The target is calcium-binding protein H from Dictyostelium discoideum, or possibly one domain of it. Its binding site is a largely helical surface of aromatic and aliphatic side chains, bordered by polar and charged residues and by loops.

Target sequence: MSRIYEQIEKDVEKIIGQYDGDKNGEVTINEAIEFFKRMGSKYPEKCAIVLFKMYDLDNEGKISYDEIQEEIFKRYQDKVREDQIKQYFQDDIEAFLLRYDKNRDNRIDFKELEQCFESIGSDHPKENANHIFTEIDKNRDGYLTIAEIKNYCRNTIRSKPYYQS

The starting design was a three-helix minibinder of 71 residues: SESVRDLVGKLFFSVIELRRERFRPDADEEDIDPVIEAIKSLMQKILDQAADSEDAAYLIRFVRSILRRLR

This is the structural model for those sequences.
Amino acid sequence: MSRIYEQIEKDVEKIIGQYDGDKNGEVTINEAIEFFKRMGSKYPEKCAIVLFKMYDLDNEGKISYDEIQEEIFKRYQDKVREDQIKQYFQDDIEAFLLRYDKNRDNRIDFKELEQCFESIGSDHPKENANHIFTEIDKNRDGYLTIAEIKNYCRNTIRSKPYYQS
Amino acid sequence: SESVRDLVGKLFFSVIELRRERFRPDADEEDIDPVIEAIKSLMQKILDQAADSEDAAYLIRFVRSILRRLR
């Protein structure tokens, strides 16, 4: 078993191990809310509602402990794999951005970022570029480092709903 | 011709555009559908050029899950 898989099991056990329910029992929405609170969720009620919409197919207001355990393990595996994919492709994002870094200073100005969105066929390249600058150009110098843009891609692109982080 | 690395970079930026368009208050399907079609086209080009690449297959599954959640 790899060190990564062992760490996943330990993290899942920590998350689940604070839930004191019978492993063969059923979990109510209030118990799921407490579970997500212990996990450090910013939106534990929304997480619990989404979970119950996915697994409470007969609308009895209960899901099994095994189903919640499987879902948490799967979500954690998916998170680890998402992070690996985002990290693995960081060099590809950099190579793409470097095509637009005309003076080769590892920074992208507004016009260069607009050109990135034009290259993908965007109908709104100025609006897209302005949105990214508004989000991450804190010093208002009109430049974004390639590292800042890579970090923005990593933090913004995810498969999970916003409220599940 | 476009390398796989270029296609991947474009794919990430297209997903960024999709997220911005989806969360814009006045967005409609006329704004969203072209972005989704561009993403699908990029994914197909990556699959065509990187056959048997496990990393490409995983990237495509990752982006597909994003498409399902943003549509």
């Amino acid at each position: 078993m790899s060190r990564i898989y062992e760490q996943i099991e330990k993290d899942v056990e920590k998350i689940i191990g604070q839930y004191d329910g019978d492993k063969n029992g059923e979990v109510t929405i209030n118990e799921a809310i407490e579970f997500f609170k212990r996990m450090g969720s910013k939106y534990p009620e929304k997480c619990a509602i989404v979970l119950f919409k996915m697994y409470d197919l007969d609308n009895e207001g209960k899901i099994s402990y095994d189903e919640i355990q499987e879902e948490i393990f799967k979500r954690y595996q998916d998170k680890v794999r998402e992070d690996q994919i985002k990290q693995y492709f960081q060099d590809d994002i950099e190579a793409f951005l470097l095509r637009y870094d005309k003076n080769r200073d590892n920074r992208i100005d507004f016009k260069e970022l607009e050109q990135c969105f034009e290259s993908i066929g965007s109908d709104h390249p100025k609006e897209n570029a302005n949105h990214i600058f508004t989000e991450i150009d804190k010093n208002r110098d009109g430049y974004l480092t390639i590292a800042e843009i890579k970090n923005y891609c990593r933090n913004t692109i995810r498969s999970k709903p916003y409220y599940q982080s | 011709s476009e390398s796989v690395r270029d296609l991947v970079g474009k794919l990430f930026f297209s997903v960024i555009e999709l997220r911005r368009e989806r969360f814009r208050p006045d967005a409609d399907e006329e704004d969203i559908d072209p972005v989704i079609e561009a993403i699908k086209s990029l994914m197909q080009k990556i699959l065509d050029q990187a056959a048997d690449s496990e990393d490409a297959a995983y990237l495509i599954r990752f982006v597909r899950s994003i498409l399902r959640r943003l549509r």

All structures and binding effects described here came from computational prediction, and none was measured in a laboratory. Each design was made by editing the current lead, meaning the best binder so far, and was compared with it.

## Design 1

Asp6Ile, Phe13Asp and Phe62Tyr together were predicted to strongly disfavor binding. In the starting binder, Phe13 sat among the target's Phe96, Leu97, Leu113, Cys116, Phe117 and Ile120, and Asp6 paired with target Arg99. Burying a carboxylate in that oily pocket was probably costly, and isoleucine could not keep the salt bridge, though no reliable pose emerged to confirm either explanation.

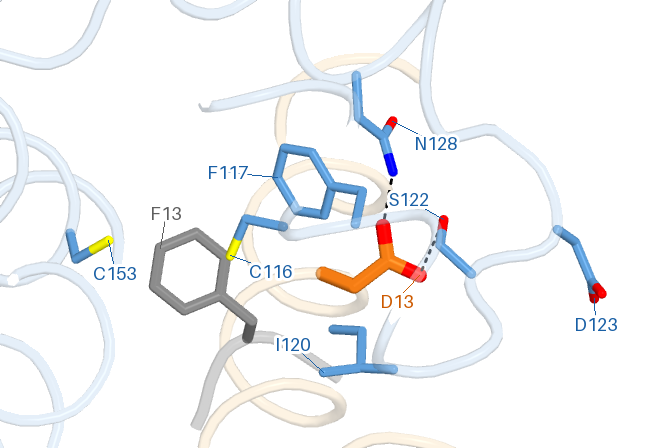
Phe13Asp is shown with the old side chain gray, the new one orange and target residues, including Cys116, Phe117 and Ile120, blue. Here and below, any dashes link polar atoms that lie close in one sampled model; the text goes by what most predictions agree on, which may be fewer bonds.

## Design 2

Swapping in Lys10Val, Tyr58Met and Arg69Trp gave a weaker predicted binder. Binder Lys10 had rested against target Phe96, Ser119 and Ile120, Tyr58 against target Arg81 and Ile85, and Arg69 against target Ser159 and Lys160. Valine may have lacked the reach of lysine, but the new complex was too uncertain to assign blame.

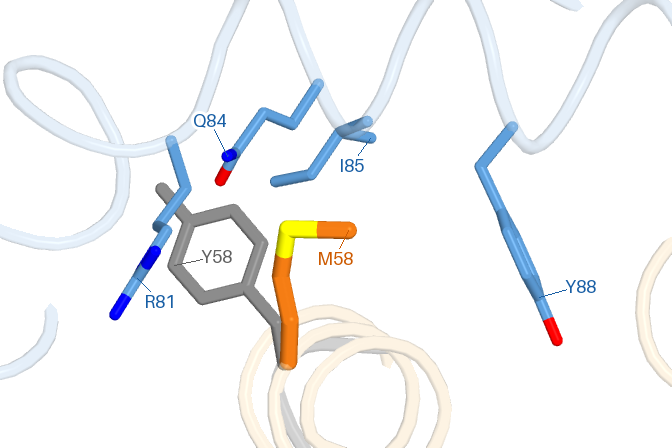
Tyr58Met is shown near target Arg81, Ile85 and Tyr88, with the old binder laid onto the new pose.

## Design 3

The Ile16Pro, Phe62Tyr and Arg69Glu variant was modelled as a far weaker binder than the current lead. Binder Ile16 had met target Tyr152, Cys153 and Ile157 from the first helix. Proline lacks the backbone hydrogen that a helix needs for bonding, making it a plausible culprit, although the variant could not be placed with confidence.

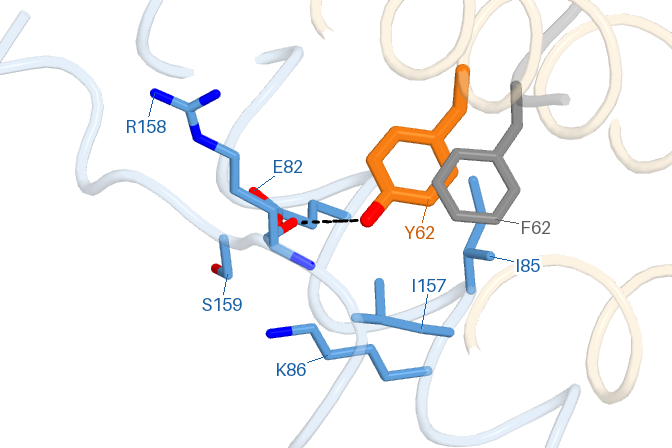
Phe62Tyr is shown among target Glu82, Ile85, Ile157 and Arg158.

## Design 4

As a result of Glu17Phe, Glu21Thr and Asp55Phe, predicted affinity decreased. Binder Glu17 had hydrogen-bonded to target Ser122 and Asn128, which phenylalanine cannot do. That loss may have outweighed any relief from removing binder Glu21's charge beside target Glu127. The new contacts could not be read reliably.

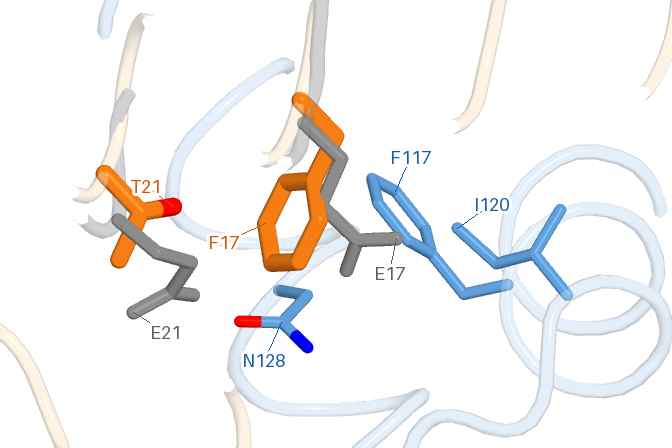
Glu17Phe and Glu21Thr are shown with target Phe117, Ile120 and Asn128, with the old binder superimposed on the new pose.

## Design 5

Given Val8Tyr, Phe13Val and Ser65Thr, the model expected greatly diminished binding. Binder Val8 had fitted against target Phe89 and Asp92, where tyrosine might be crowded, while valine at position 13 would fill less of the hydrophobic pocket. Without a trustworthy pose, these remained inferences from side-chain size.

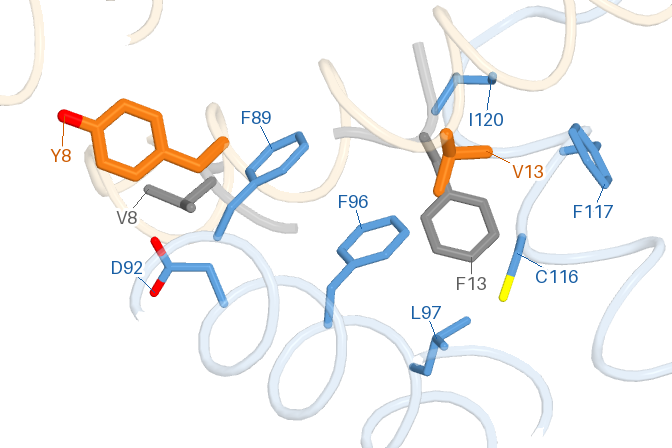
Phe13Val and Val8Tyr are shown with target Phe89, Asp92, Phe96 and Phe117.

## Design 6

Once Ile16Leu was in the sequence, computed affinity was higher, and this design became the current lead. Leucine touched the same target residues as isoleucine: Tyr152, Cys153 and Ile157. Binder Arg20 even lost its salt bridge to target Glu127, so the contacts did not explain the gain. Leucine branches farther from the backbone and generally suits helices better, which may have helped.

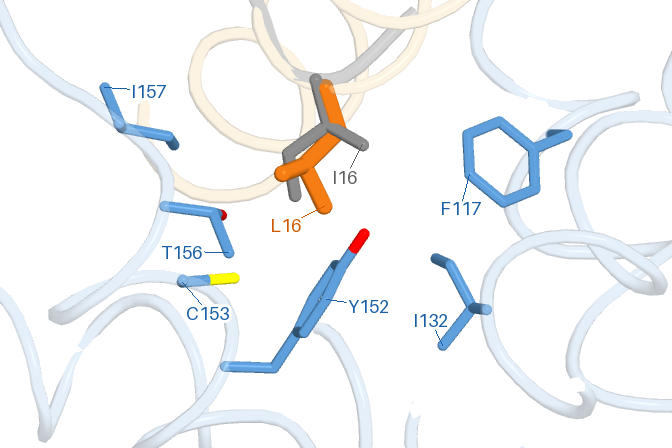
Ile16Leu is shown beside target Tyr152, Cys153 and Ile157.

## Design 7

Asp6Glu, Gly9Ile and Glu54Phe weighed heavily against binding in the prediction. Binder Gly9 had only grazed target Asp92 and Phe96, but light contact at a glycine can mean there is little room for a side chain. Isoleucine may have obstructed the helix's approach, though the model settled on no dependable arrangement.

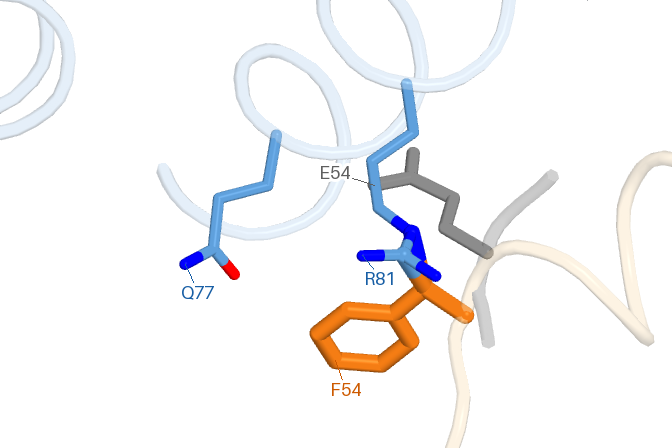
Glu54Phe is shown near target Gln77 and Arg81, with the old binder laid onto the new pose.

## Design 8

With Arg20Asn, Asp31Ser and Glu54Trp swapped in, the binder ended up much weaker in the model. Binder Arg20 had lain along target Glu127, Asn128 and His131, hydrogen-bonding to Asn128, whereas the other two positions scarcely reached the target. Asparagine was perhaps too short to cover that patch, but the new pose was uncertain.

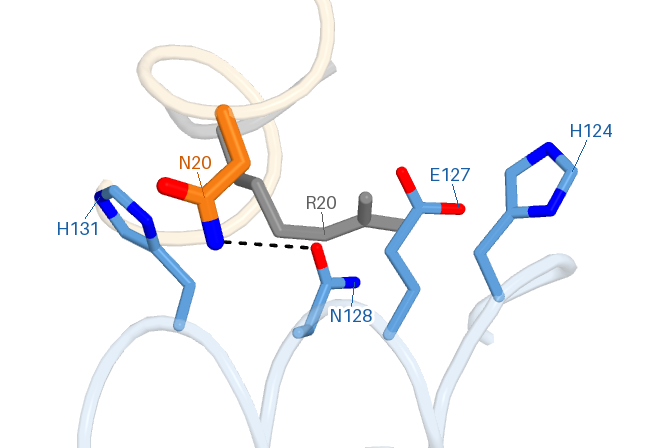
Arg20Asn is shown with target Glu127, Asn128 and His131.

## Design 9

The Arg20Tyr, Ala38Arg and Arg69Gln variant was a stronger predicted binder than the current lead, and all three edits were carried forward. Binder Tyr20 still covered target Glu127, Asn128 and His131, though without arginine's hydrogen bond. In the binder's second helix, where alanine had made no steady contact, Arg38 hydrogen-bonded to the backbone of target Ile120 and Gly121. Binder Gln69 kept a backbone bond to target Ser159 but left Lys160. The added reach of Arg38 was an appealing explanation, although no design tested it alone.

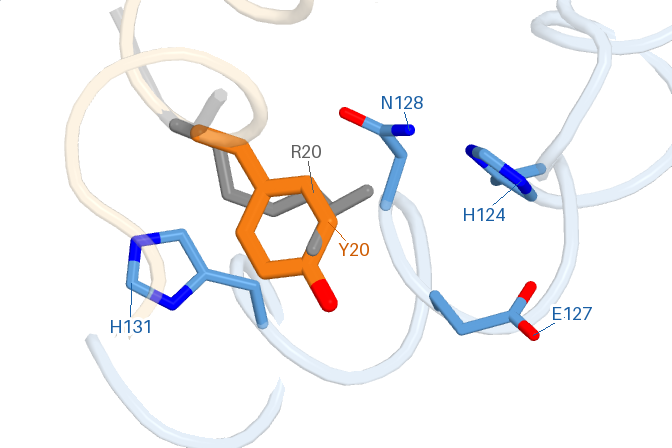
Arg20Tyr is shown with target His124, Glu127, Asn128 and His131.

## Design 10

As a result of Leu16Pro, predicted affinity fell sharply. Binder Leu16 had nestled against target Tyr152, Thr156 and Ile157, and with proline there was no convincing complex. This single edit showed that proline was damaging by itself, probably by distorting the helix as well as removing hydrophobic contact.

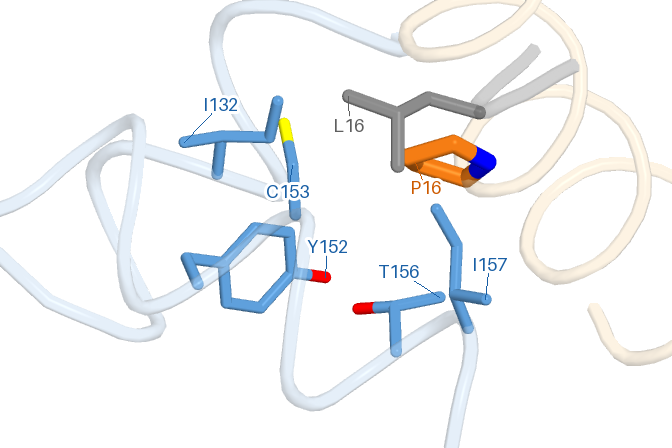
Leu16Pro is shown beside target Tyr152, Thr156 and Ile157.

## Design 11

Given Asp55Arg, the model expected essentially unaltered binding, and the current lead stayed. Binder Arg55 kept aspartate's contact with target Tyr88, reached Phe89 and formed a salt bridge with Asp92. Meanwhile, binder Arg19 lost its hydrogen bond to the backbone of target Thr156. The changes may have cancelled, or the salt bridge may have been worth little in competition with water.

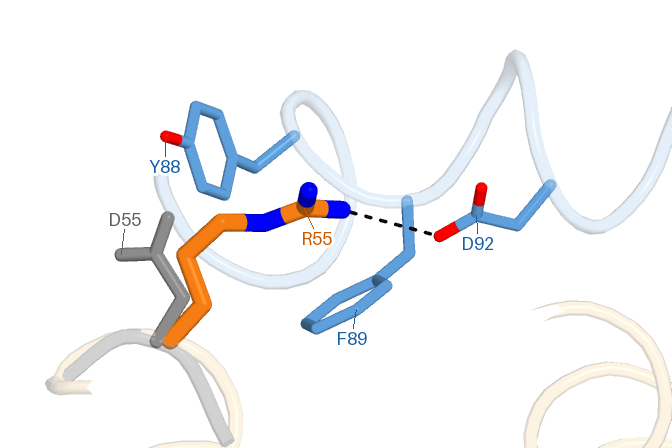
Asp55Arg is shown with target Tyr88, Phe89 and Asp92.

## Design 12

Once Phe12Tyr, Tyr58Asp and Phe62Val were in place, computed affinity was far lower. Binder Tyr12 kept the target neighbors Phe89, Ile93 and Ile157, but brought a hydroxyl into their nonpolar company. Binder Val62 retained only target Ile157 from phenylalanine's broad footprint. Either change could have outweighed the new salt bridge between binder Asp58 and target Arg81.

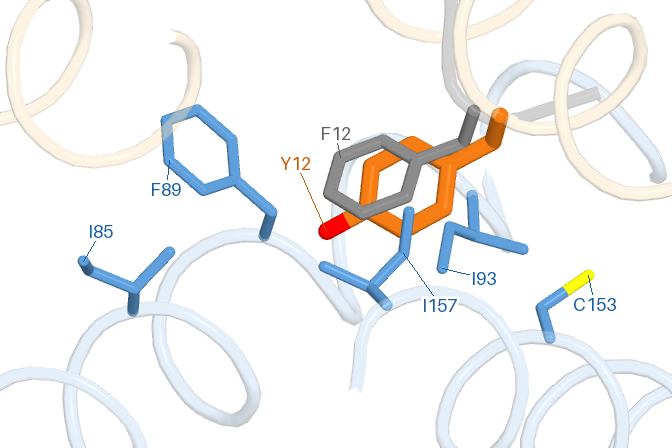
Phe12Tyr is shown among target Phe89, Ile93 and Ile157.

## Design 13

Asp6Trp, Val15Tyr and Phe62Met were predicted to disfavor binding severely. Binder Trp6 traded the salt bridge for packing against target Phe96, Arg99 and Tyr100. Binder Tyr15 met target Thr156 instead of Ile157, and Met62 merely brushed target Phe89. The whole binder shifted, and its Phe12 and Leu16 also lost target Ile157, suggesting that the added bulk had unseated the first helix.

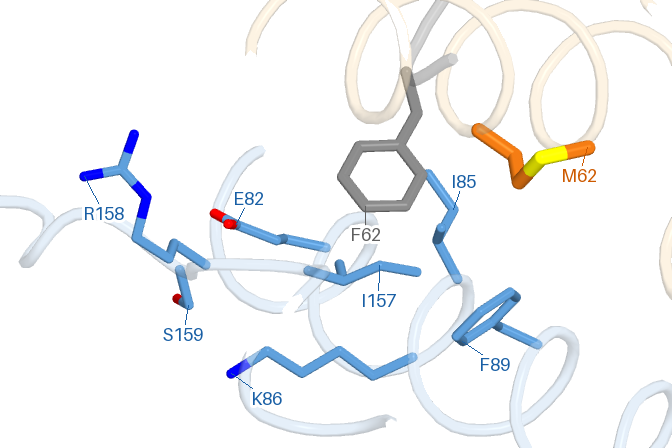
Phe62Met is shown with target Glu82, Ile85, Phe89 and Ile157.

## Design 14

Swapping in Arg24Lys, Asp55Arg and Phe62Met produced a stronger predicted binder, which became the current lead. In a binder loop, Lys24 formed a salt bridge with target Glu127, where arginine had only skimmed His124. Binder Arg55 lay against target Tyr88 and Phe89, while Met62 contacted target Glu82, Ile85 and Lys86 and gave up Ile157 through Ser159.

Asp55Arg had been neutral alone, which pointed toward the other edits or the combination. Methionine's presence here also suggested that the loss in design 13 depended on its companions.

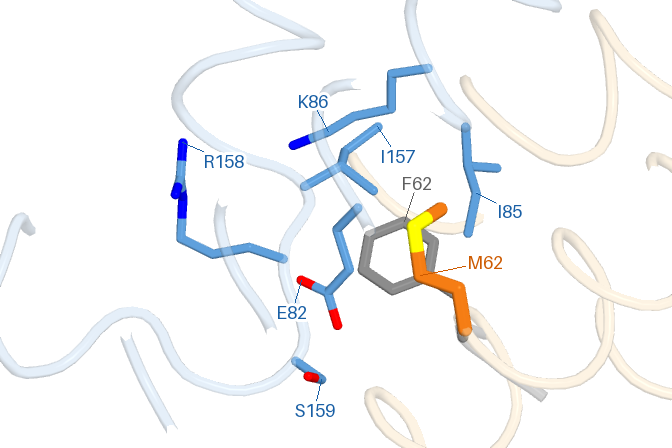
Phe62Met is shown beside target Glu82, Ile85 and Lys86.

## Design 15

The Gly9Phe, Glu17Asp and Met62Leu variant was modelled as far weaker than the current lead. Binder Phe9 pressed against target Phe96 and Cys116, while binder Lys10 and Phe13 both lost Phe96, so the new ring appeared to displace its neighbors. Binder Asp17 still hydrogen-bonded to target Ser122, and Leu62 still touched target Ile85, though either could have contributed.

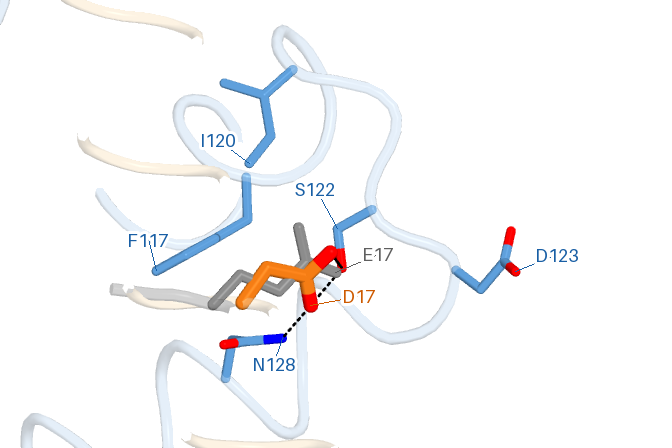
Glu17Asp is shown with target Ser122, Asp123 and Asn128.

## Design 16

As a result of Phe12Leu, Glu21Gln and Leu67Ile, expected affinity decreased. Binder Leu12 held target Ile93 and Ile157 but lost Lys86 and Phe89, suggesting that the larger ring mattered. Binder Gln21 removed the like-charge encounter with target Glu127 but also gave up a hydrogen bond to His124. Position 67 made no steady target contact in either form.

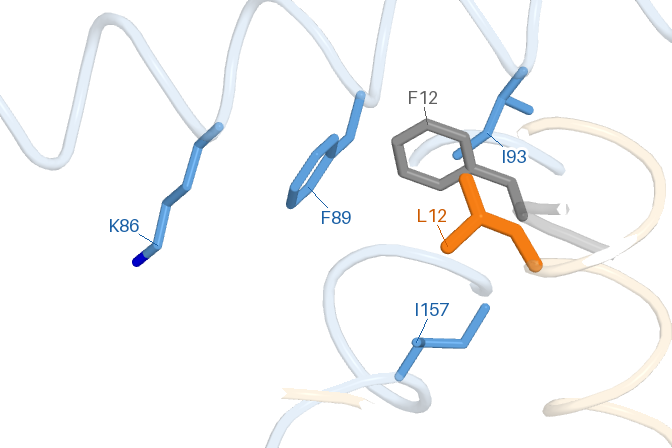
Phe12Leu is shown among target Lys86, Phe89, Ile93 and Ile157.

## Design 17

Given Gly9Val, Lys24Tyr and Ala56Ile, the model expected much poorer binding. Binder Val9 gained contact with target Asp92, Ile93 and Phe96, while binder Val8 lost target Asp92 and binder Phe12 lost target Ile157, again suggesting crowding at position 9. Binder Tyr24 exchanged the salt bridge for packing on target His124 and Glu127 and a hydrogen bond to Asn128. Position 56 remained marginal.

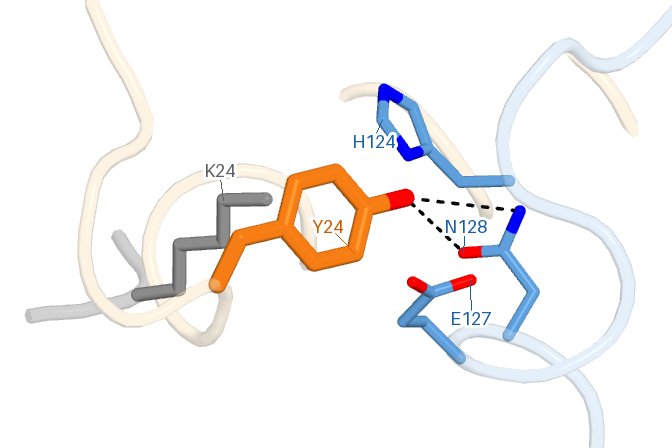
Lys24Tyr is shown near target His124, Glu127 and Asn128, with the old binder superimposed on the new pose.

## What the predictions favor

Design 14 was the best overall, with a confidently modelled interface and far better predicted binding than the start. It carried Ile16Leu, Arg20Tyr, Arg24Lys, Ala38Arg, Asp55Arg, Phe62Met and Arg69Gln.

Final sequence: SESVRDLVGKLFFSVLELRYERFKPDADEEDIDPVIERIKSLMQKILDQAADSERAAYLIRMVRSILRQLR

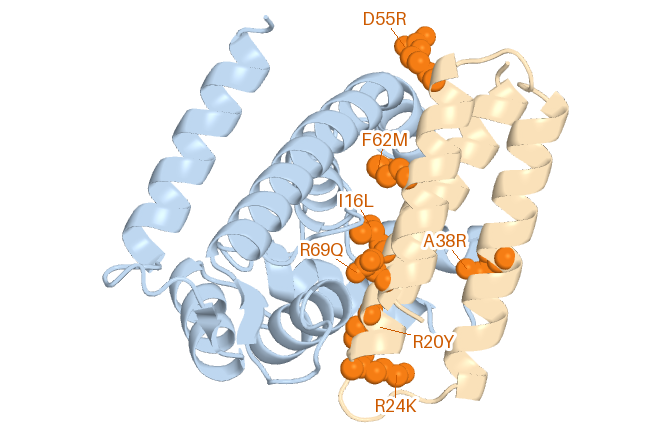
The final complex is shown with the target pale blue, the binder pale orange and side chains that differ from the start as orange spheres.

The predictions favored a binder whose first helix carried a closely fitted hydrophobic face: Phe12 against target Phe89, Ile93 and Ile157, Phe13 against target Phe96, Leu97, Cys116 and Phe117, and Leu16 against target Tyr152, Cys153 and Ile157. Small residues, Val8, Gly9 and Val15, accompanied them. Leucine over isoleucine at position 16 was the only gain traced to a single edit.

Around that core, the favored binder matched polar partners, pairing its Asp6 with target Arg99, its Glu17 with Ser122, its Lys24 with Glu127 and its Arg38 with the backbone of Ile120 and Gly121. Its Tyr20 covered the patch around target His131, while its Tyr58, Leu59 and Met62 gathered around target Ile85.

The clearest thing to avoid was proline at binder position 16. With less certainty, because the edits came in groups, the predictions also argued against bulk at 9, a charged or small residue at 13, a hydroxyl or smaller side chain at 12, and any new contact gained by displacing the hydrophobic core.